# Fitting an antibody to the strands and loops of a UPF0235 protein

The surface this antibody covered was a stretch of beta strands and their adjoining loops, where isoleucine and phenylalanine side chains lay among charged and polar neighbours. It belonged to the UPF0235 protein S225a_22320 from Candidatus Brocadiales.

Target sequence: MIIIREVDGGVIVSVKVQPNASKDRVVGMHADQIKIAVTVAPEKGKANKAVIKVLSRLLGIKNSDIQIISGETSRDKKVFIKNISEEDINRVI

Starting antibody Fv: VH: QVQLLESGAVLARPGTSVKISCKASGFSLIDYTMHWVKQRPGQGLEWIGGNNLNKRKIMYDPKFQGRVTITADTSTSTVFMELSSLRSEDTAVYYCARDNGLSLDYWGQGTLVTVSS VL: DIQMTQSPSSLSASVGDRVTITCKASQDIENGISWYQQKPEKAPKSLIYYAAKLEDGVPSRFSGSGSGTDYTLTISSLQPEDFATYYCLQQYSSLMTFGGGTKVEIK

Here is the predicted structure of the unmutated complex.
Amino acid sequence: MIIIREVDGGVIVSVKVQPNASKDRVVGMHADQIKIAVTVAPEKGKANKAVIKVLSRLLGIKNSDIQIISGETSRDKKVFIKNISEEDINRVI
Amino acid sequence: QVQLLESGAVLARPGTSVKISCKASGFSLIDYTMHWVKQRPGQGLEWIGGNNLNKRKIMYDPKFQGRVTITADTSTSTVFMELSSLRSEDTAVYYCARDNGLSLDYWGQGTLVTVSS
Amino acid sequence: DIQMTQSPSSLSASVGDRVTITCKASQDIENGISWYQQKPEKAPKSLIYYAAKLEDGVPSRFSGSGSGTDYTLTISSLQPEDFATYYCLQQYSSLMTFGGGTKVEIK
Repeated sequence: MIIIREVDGGVIVSVKVQPNASKDRVVGMHADQIKIAVTVAPEKGKANKAVIKVLSRLLGIKNSDIQIISGETSRDKKVFIKNISEEDINRVI
Repeated sequence: QVQLLESGAVLARPGTSVKISCKASGFSLIDYTMHWVKQRPGQGLEWIGGNNLNKRKIMYDPKFQGRVTITADTSTSTVFMELSSLRSEDTAVYYCARDNGLSLDYWGQGTLVTVSS
Repeated sequence: DIQMTQSPSSLSASVGDRVTITCKASQDIENGISWYQQKPEKAPKSLIYYAAKLEDGVPSRFSGSGSGTDYTLTISSLQPEDFATYYCLQQYSSLMTFGGGTKVEIK
């Protein structure tokens, strides 16, 4: 089960990044995290940009509404998503 | 160039009401929660309440429930706070602040309300 | 509601000193804390969000740390412009609460 925390401005979600994948996509749930595959190598913030892009397309929102707030250099990240509810996340996963 | 511009200082008598405004520019009110914060002279910050315009939900600190009304007019990009039954302890600076969901990232300049005895 | 106990209430320091300010929450707030600086006659300014993230334009001598109930704001080398009052705010709950504030004075 994903750990999603609703806050007054959006949600905070736990993400696990799988780098060097064949395509950028949401893989599914893994150990209470949203697992996101990205094609880029895990370096110089490229994975972070790919994670934001995947979530932006999935949710139909701007990149600027998605912010990595923890784990910028880790495969385990916390991501803030502005003006999105837990229900909105659950509809697309 | 996000800006929050509050209305001018107010001198009020006990038992009356005051309504102060906060005009927002550089962003859309519906994308944010707007808060009001009180600070008595020489004292700390105290949250009054907030209006989440995206969810159309208003929350108040219980200490202010029943005396404060927070409203907004999105057509003028303005939020308001009305405080009724004024007392001497309501003499304070009142700030409006924008909440991005993680912090209060922009603040108004503050409105001094003085309740004369 | 969630109580935020900020300490110390005041401190005296010299330019170049390392300053630490703490906030203790009455329950786990999961990094839902932000820190503010306020100079006399001015509105507060946001410094730190989500316990440890610097707001844009905030000098790197400011840092935040902590987890659970215990959080710290650190100024690694105090500058003249840093003499101010500092506040924490929890936003874990919709009923937000500020800490009592810490006045940092020149000595």

All structures and binding changes here came from computational modelling of the interface, and none was measured. Antibody residues carry H: for the heavy chain or L: for the light chain, and target residues have no prefix. Numbering runs sequentially along each chain rather than following an antibody scheme.

In the starting model, the heavy chain hydrogen-bonded to D8, K82 and N83, and its CDR-H3 loop rested against I69 and F80. The light chain covered I12, Q67 and I69 and formed salt bridges with R5 and E72.

## Candidate 1: L:I29Y

With L:I29Y in CDR-L1, predicted binding was much weaker than for the starting design. The isoleucine had only grazed R5, yet with tyrosine the antibody could not be placed reliably on the target. This position often supports the loop from within, so the larger ring may have disturbed its shape.

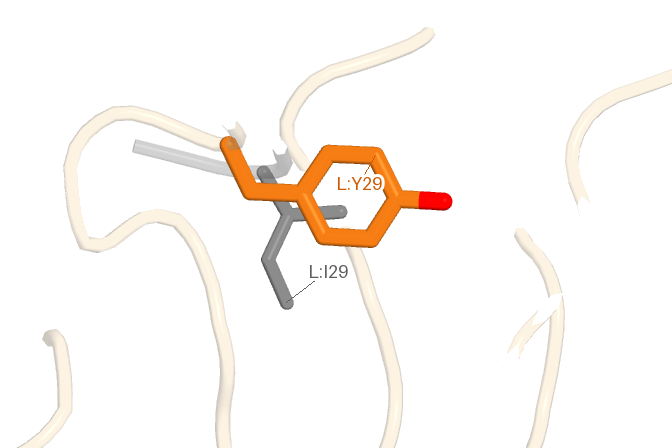
L:I29Y, with the old side chain in gray and the new one in orange; target residues, blue in close-ups, were too distant to draw here. Each close-up shows one of several predicted models, with close polar atoms joined by dashes; the description keeps to bonds found in a majority of the models.

## Candidate 2: H:N54H

The CDR-H2 substitution H:N54H was predicted to be beneficial, and this candidate became the best design so far. Both asparagine and histidine lay against N83 in a target loop, so no new partner explained the gain. Histidine may have offered a broader surface while remaining polar enough for the target's amide.

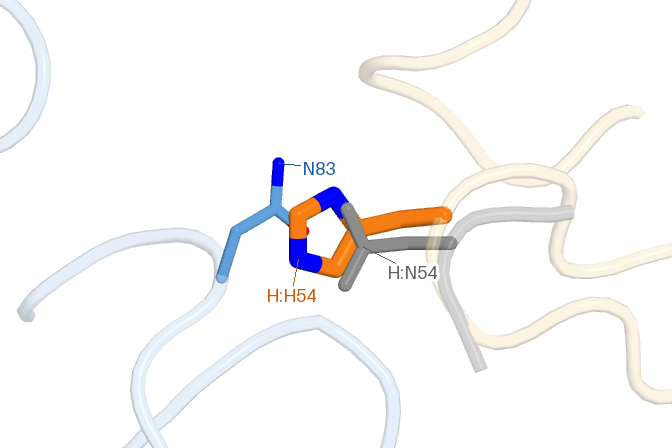
H:N54H beside target residue N83.

## Candidate 3: H:D31R + H:T33R

Adding H:D31R + H:T33R in CDR-H1 made predicted binding much weaker. H:D31 had hydrogen-bonded through its backbone to K82 and N83, and H:T33 had hydrogen-bonded to D8. The new complex was too uncertain to assign contacts. Arginine might seem a natural partner for the acidic D8, but two long side chains may have crowded these short-range bonds.

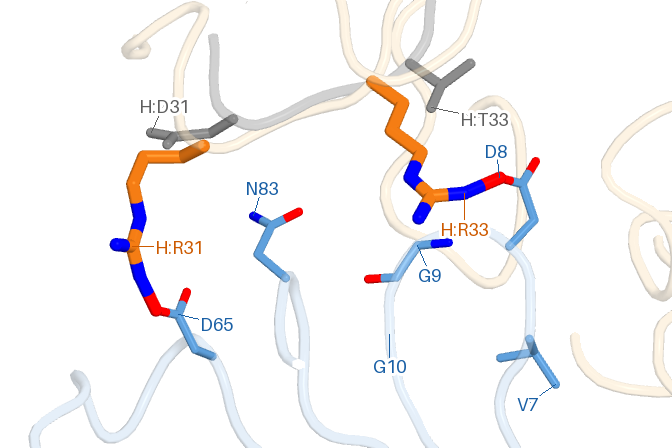
H:D31R + H:T33R with the target's V7 to G10 stretch, D65 and N83.

## Candidate 4: H:Y32E + H:L102N

The candidate carrying H:Y32E + H:L102N was expected to be a far weaker binder. In CDR-H1, the tyrosine had leaned on K82, while the CDR-H3 leucine had covered I69 and F80. No dependable binding arrangement emerged afterwards. Both substitutions traded packing surface for charged or polar groups, and either could have caused the loss.

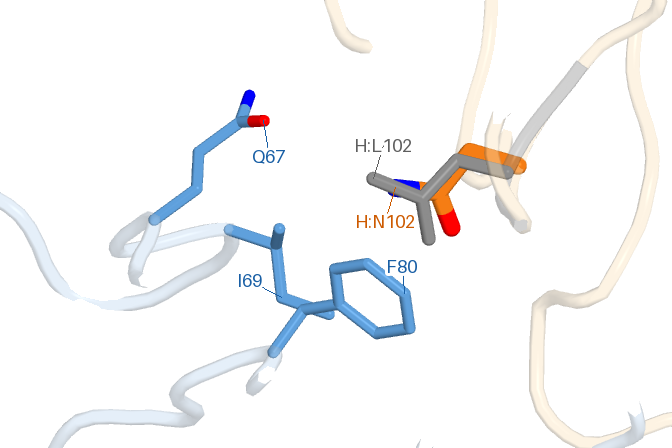
H:L102N overlaid on the earlier design's pose, with target residues Q67, I69 and F80.

## Candidate 5: H:G101L + H:L102G

Shifting the CDR-H3 leucine back one place with H:G101L + H:L102G was predicted to be strongly deleterious. The original glycine had brushed G9 and F80, and the leucine had met I69 and F80. After the swap, the antibody's position was unresolved. The loop's composition was unchanged, which suggested that the placement of bulk and flexibility mattered.

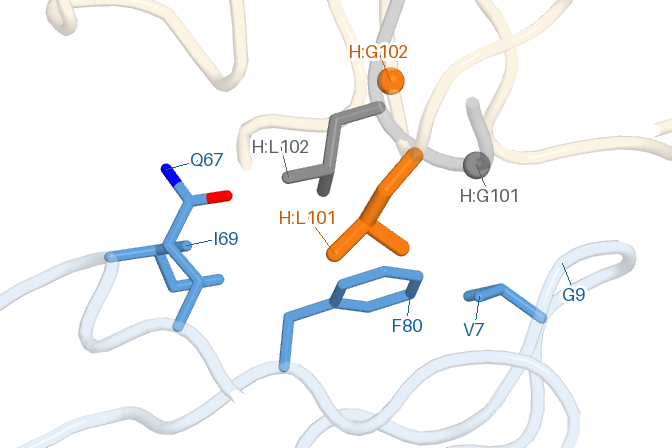
H:G101L + H:L102G overlaid on the earlier pose, near target residues G9, I69 and F80.

## Candidate 6: L:E30L + L:Y49W

Predicted binding was much weaker with L:E30L + L:Y49W. L:E30 in CDR-L1 had held R5 through a salt bridge, packing and a backbone hydrogen bond. The framework residue L:Y49 had rested against Q67 and hydrogen-bonded to it. No trustworthy complex showed what replaced these contacts, but losing either the negative charge or the tyrosine hydroxyl could have been costly.

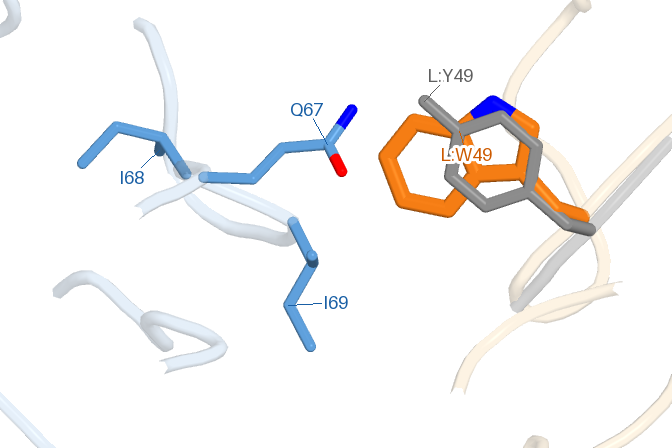
L:Y49W beside target residues Q67, I68 and I69.

## Candidate 7: H:N52S

H:N52S, a shortening in CDR-H2, was expected to give a much weaker binder. Asparagine had hydrogen-bonded to both the backbone and the side chain of D8, whereas serine scarcely reached it.

Nearby contacts shifted too. H:Y32 gained a hydrogen bond to K82, H:K55 gained one to the V7 backbone, and H:T33 settled against D8, while H:D31 lost its backbone bond to K82. The additions apparently could not make up for the lost grip on D8.

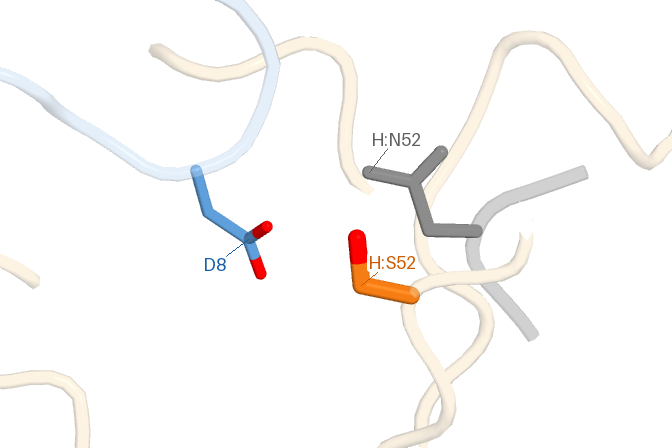
H:N52S next to target residue D8.

## Candidate 8: H:Y32V + H:N52Y

Together, H:Y32V + H:N52Y were predicted to be highly deleterious. They removed the CDR-H1 ring that met K82 and the CDR-H2 amide that held D8, and left no reliable model of the complex. Tyrosine probably could not reproduce the amide's bonding geometry, although its effect could not be separated from that of the valine.

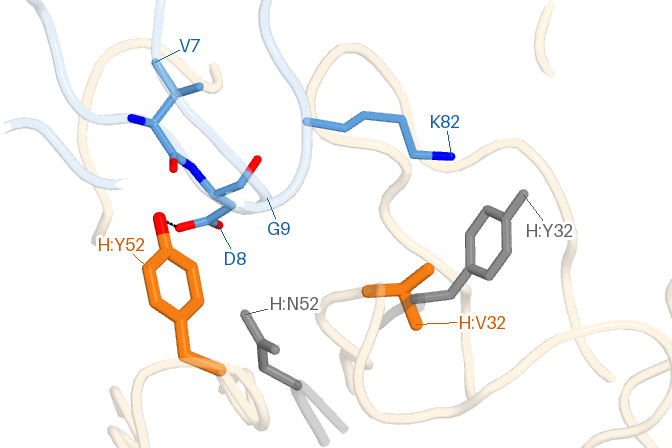
H:Y32V + H:N52Y with target residues V7, D8, G9 and K82.

## Candidate 9: H:H54L

Replacing the CDR-H2 histidine through H:H54L left predicted binding far weaker, so histidine stayed. Leucine still lay against N83, and packing even appeared between H:T33 and D8 and between L:Y50 and I12. These contacts did not explain the loss. Since asparagine and histidine both fared better than leucine, the site may have preferred a polar side chain.

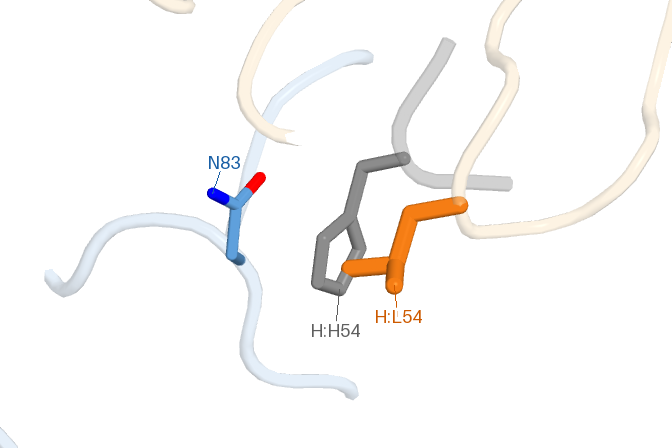
H:H54L beside target residue N83.

## Candidate 10: L:Y92L + L:M96L

Predicted binding was stronger with L:Y92L + L:M96L in CDR-L3, and both joined H:N54H in the best design so far. Leucine at L:92 rested against R5 as tyrosine had, while neither side chain at L:96 made a lasting target contact. L:E30 lost its packing and backbone hydrogen bond with R5 but kept the salt bridge.

The contacts alone did not account for the gain. A better fit beside R5 or better packing within the antibody was possible, but neither substitution was tried alone.

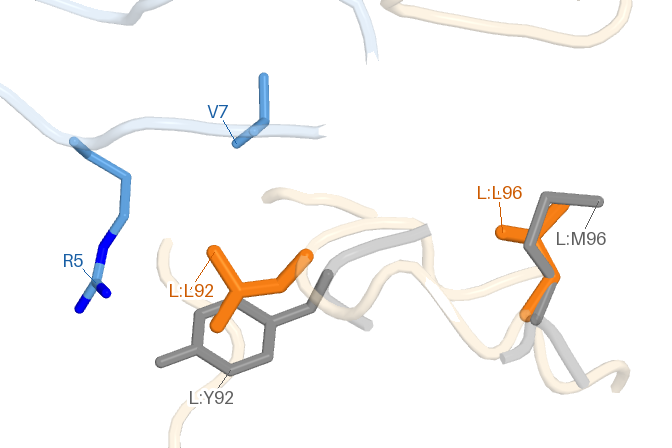
L:Y92L + L:M96L with target residues R5 and V7.

## Candidate 11: H:L102F

The CDR-H3 substitution H:L102F was predicted to be strongly deleterious. Leucine had fitted against I69 and F80, but with phenylalanine the binding arrangement became uncertain. Both side chains are hydrophobic, so shape was the likelier problem: a rigid ring may not have fitted the space occupied by a branched chain.

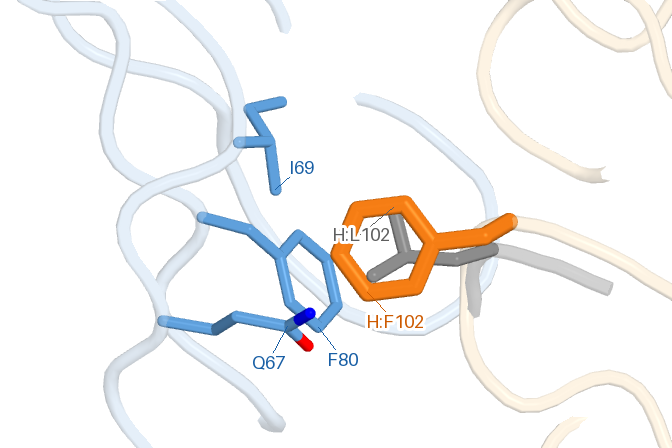
H:L102F facing target residues Q67, I69 and F80.

## Candidate 12: H:Y32W

With H:Y32W in CDR-H1, the antibody was expected to be a much weaker binder. Tryptophan leaned on K82 just as tyrosine had, leaving the loss without an obvious cause. Aromatic rings often suit lysine, but tyrosine's smaller ring or its hydroxyl may have mattered here.

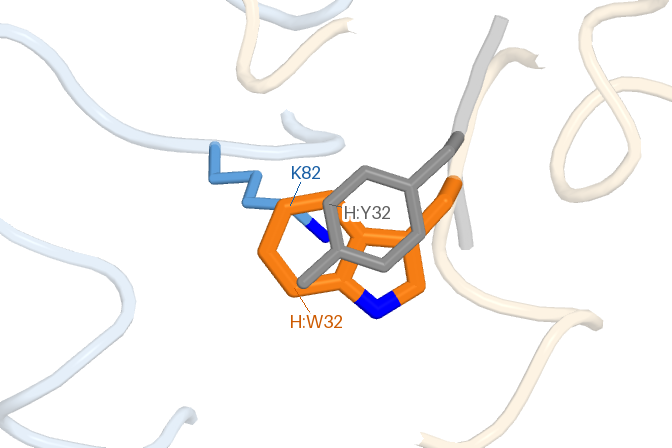
H:Y32W against target residue K82.

## Candidate 13: H:G101E + L:S94Y

H:G101E + L:S94Y, in CDR-H3 and CDR-L3, made predicted binding far weaker. The glycine had made only glancing contact with G9 and F80, as had the serine with D8. Their replacements could not be positioned with confidence. Either might have caused crowding, and glutamate also added negative charge to a loop where H:D99 already sat near the acidic D8.

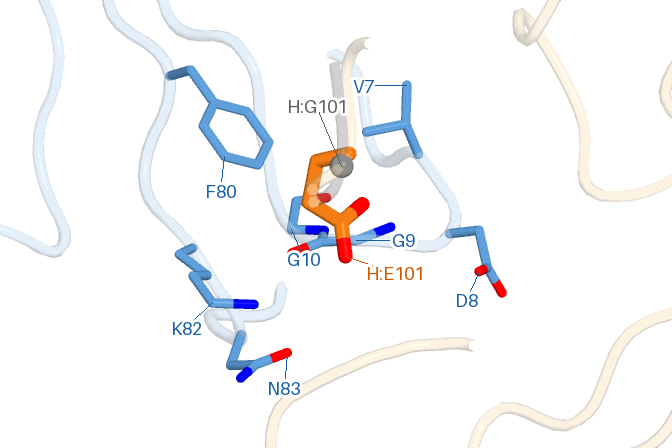
H:G101E overlaid on the earlier pose, with target residues including D8, G9, F80 and K82.

## Candidate 14: L:G32L

L:G32L in CDR-L1 was predicted to be beneficial and was carried into the best design so far. Glycine had made no persistent target contact, whereas leucine reached I12 on a target strand. Although H:L102 lost its contact with I69, covering more of the hydrophobic surface around I12 plausibly outweighed that cost.

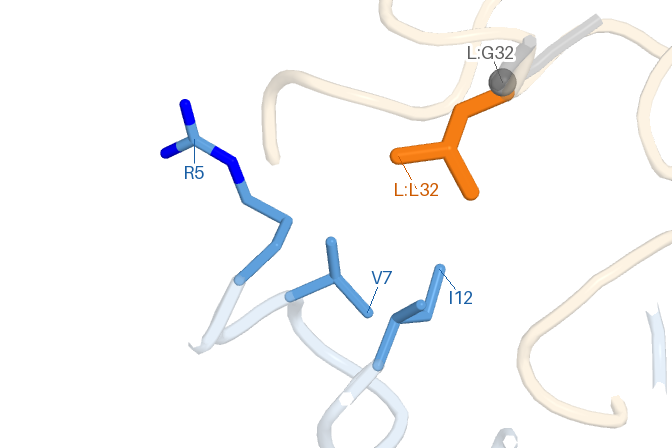
L:G32L with target residues R5, V7 and I12.

## Candidate 15: L:L32Y

At the same CDR-L1 position, L:L32Y gave much weaker predicted binding, and leucine was retained. The leucine had nestled against I12, while the tyrosine version yielded no convincing complex. Taken together, glycine, leucine and tyrosine suggested room for a medium aliphatic side chain, but not for a long ring with a polar tip.

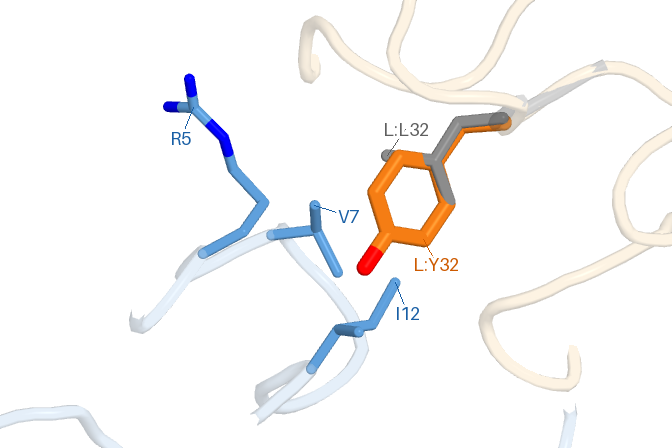
L:L32Y overlaid on the earlier pose, near target residues R5, V7 and I12.

## Candidate 16: L:Y50W

L:Y50W in CDR-L2 was expected to produce a weaker binder and was not kept. Both rings lay across I12 and I69, so the contact partners offered no explanation. The larger tryptophan may simply have sat less comfortably on the two isoleucines.

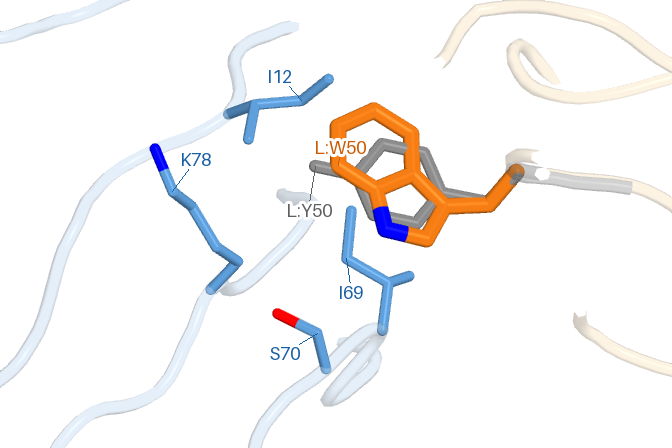
L:Y50W with target residues I12, I69, S70 and K78.

## The resulting design

The best design overall was candidate 14, carrying H:N54H + L:G32L + L:Y92L + L:M96L. Its predicted binding was much stronger than that of the starting antibody, and its interface was modelled with confidence.

Final sequence: VH: QVQLLESGAVLARPGTSVKISCKASGFSLIDYTMHWVKQRPGQGLEWIGGNNLHKRKIMYDPKFQGRVTITADTSTSTVFMELSSLRSEDTAVYYCARDNGLSLDYWGQGTLVTVSS VL: DIQMTQSPSSLSASVGDRVTITCKASQDIENLISWYQQKPEKAPKSLIYYAAKLEDGVPSRFSGSGSGTDYTLTISSLQPEDFATYYCLQQLSSLLTFGGGTKVEIK

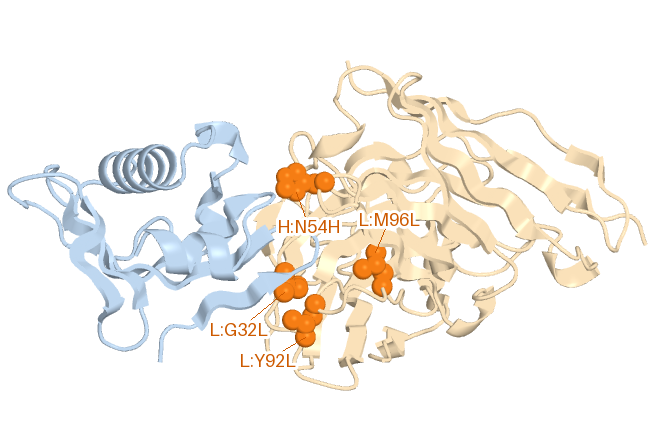
The whole final complex, with the target in pale blue, the antibody in pale orange and the side chains that differ from the start as orange spheres.

## What this target wants from a binder

Over the strands, the predictions favored hydrophobic side chains of closely matched size: leucine at L:32 against I12, leucine at H:102 against F80, and tyrosine at L:50 across I12 and I69. Around them, the final model kept salt bridges from L:E30 to R5 and from L:K53 to E72, plus a hydrogen bond from L:Y49 to Q67, though none was tested in isolation. Leucine at L:92, beside R5, was favored as a pair with leucine at L:96.

At the target's loops, the predictions favored polar partners. Asparagine at H:52 held D8, supported by H:T33 and H:K55, and histidine at H:54 met N83. Next to it, K82 lay against tyrosine at H:32, while the H:D31 backbone bonded to both K82 and N83.

The predictions argued against serine at H:52, leucine at H:54, and the paired substitutions that replaced glycine at H:101 or put arginines into CDR-H1. They also disfavored extra aromatic bulk at L:29, L:32, L:50, H:32 and H:102. On this surface, they favored medium-sized side chains for filling hydrophobic space, with the hydrogen bonds to D8 left intact.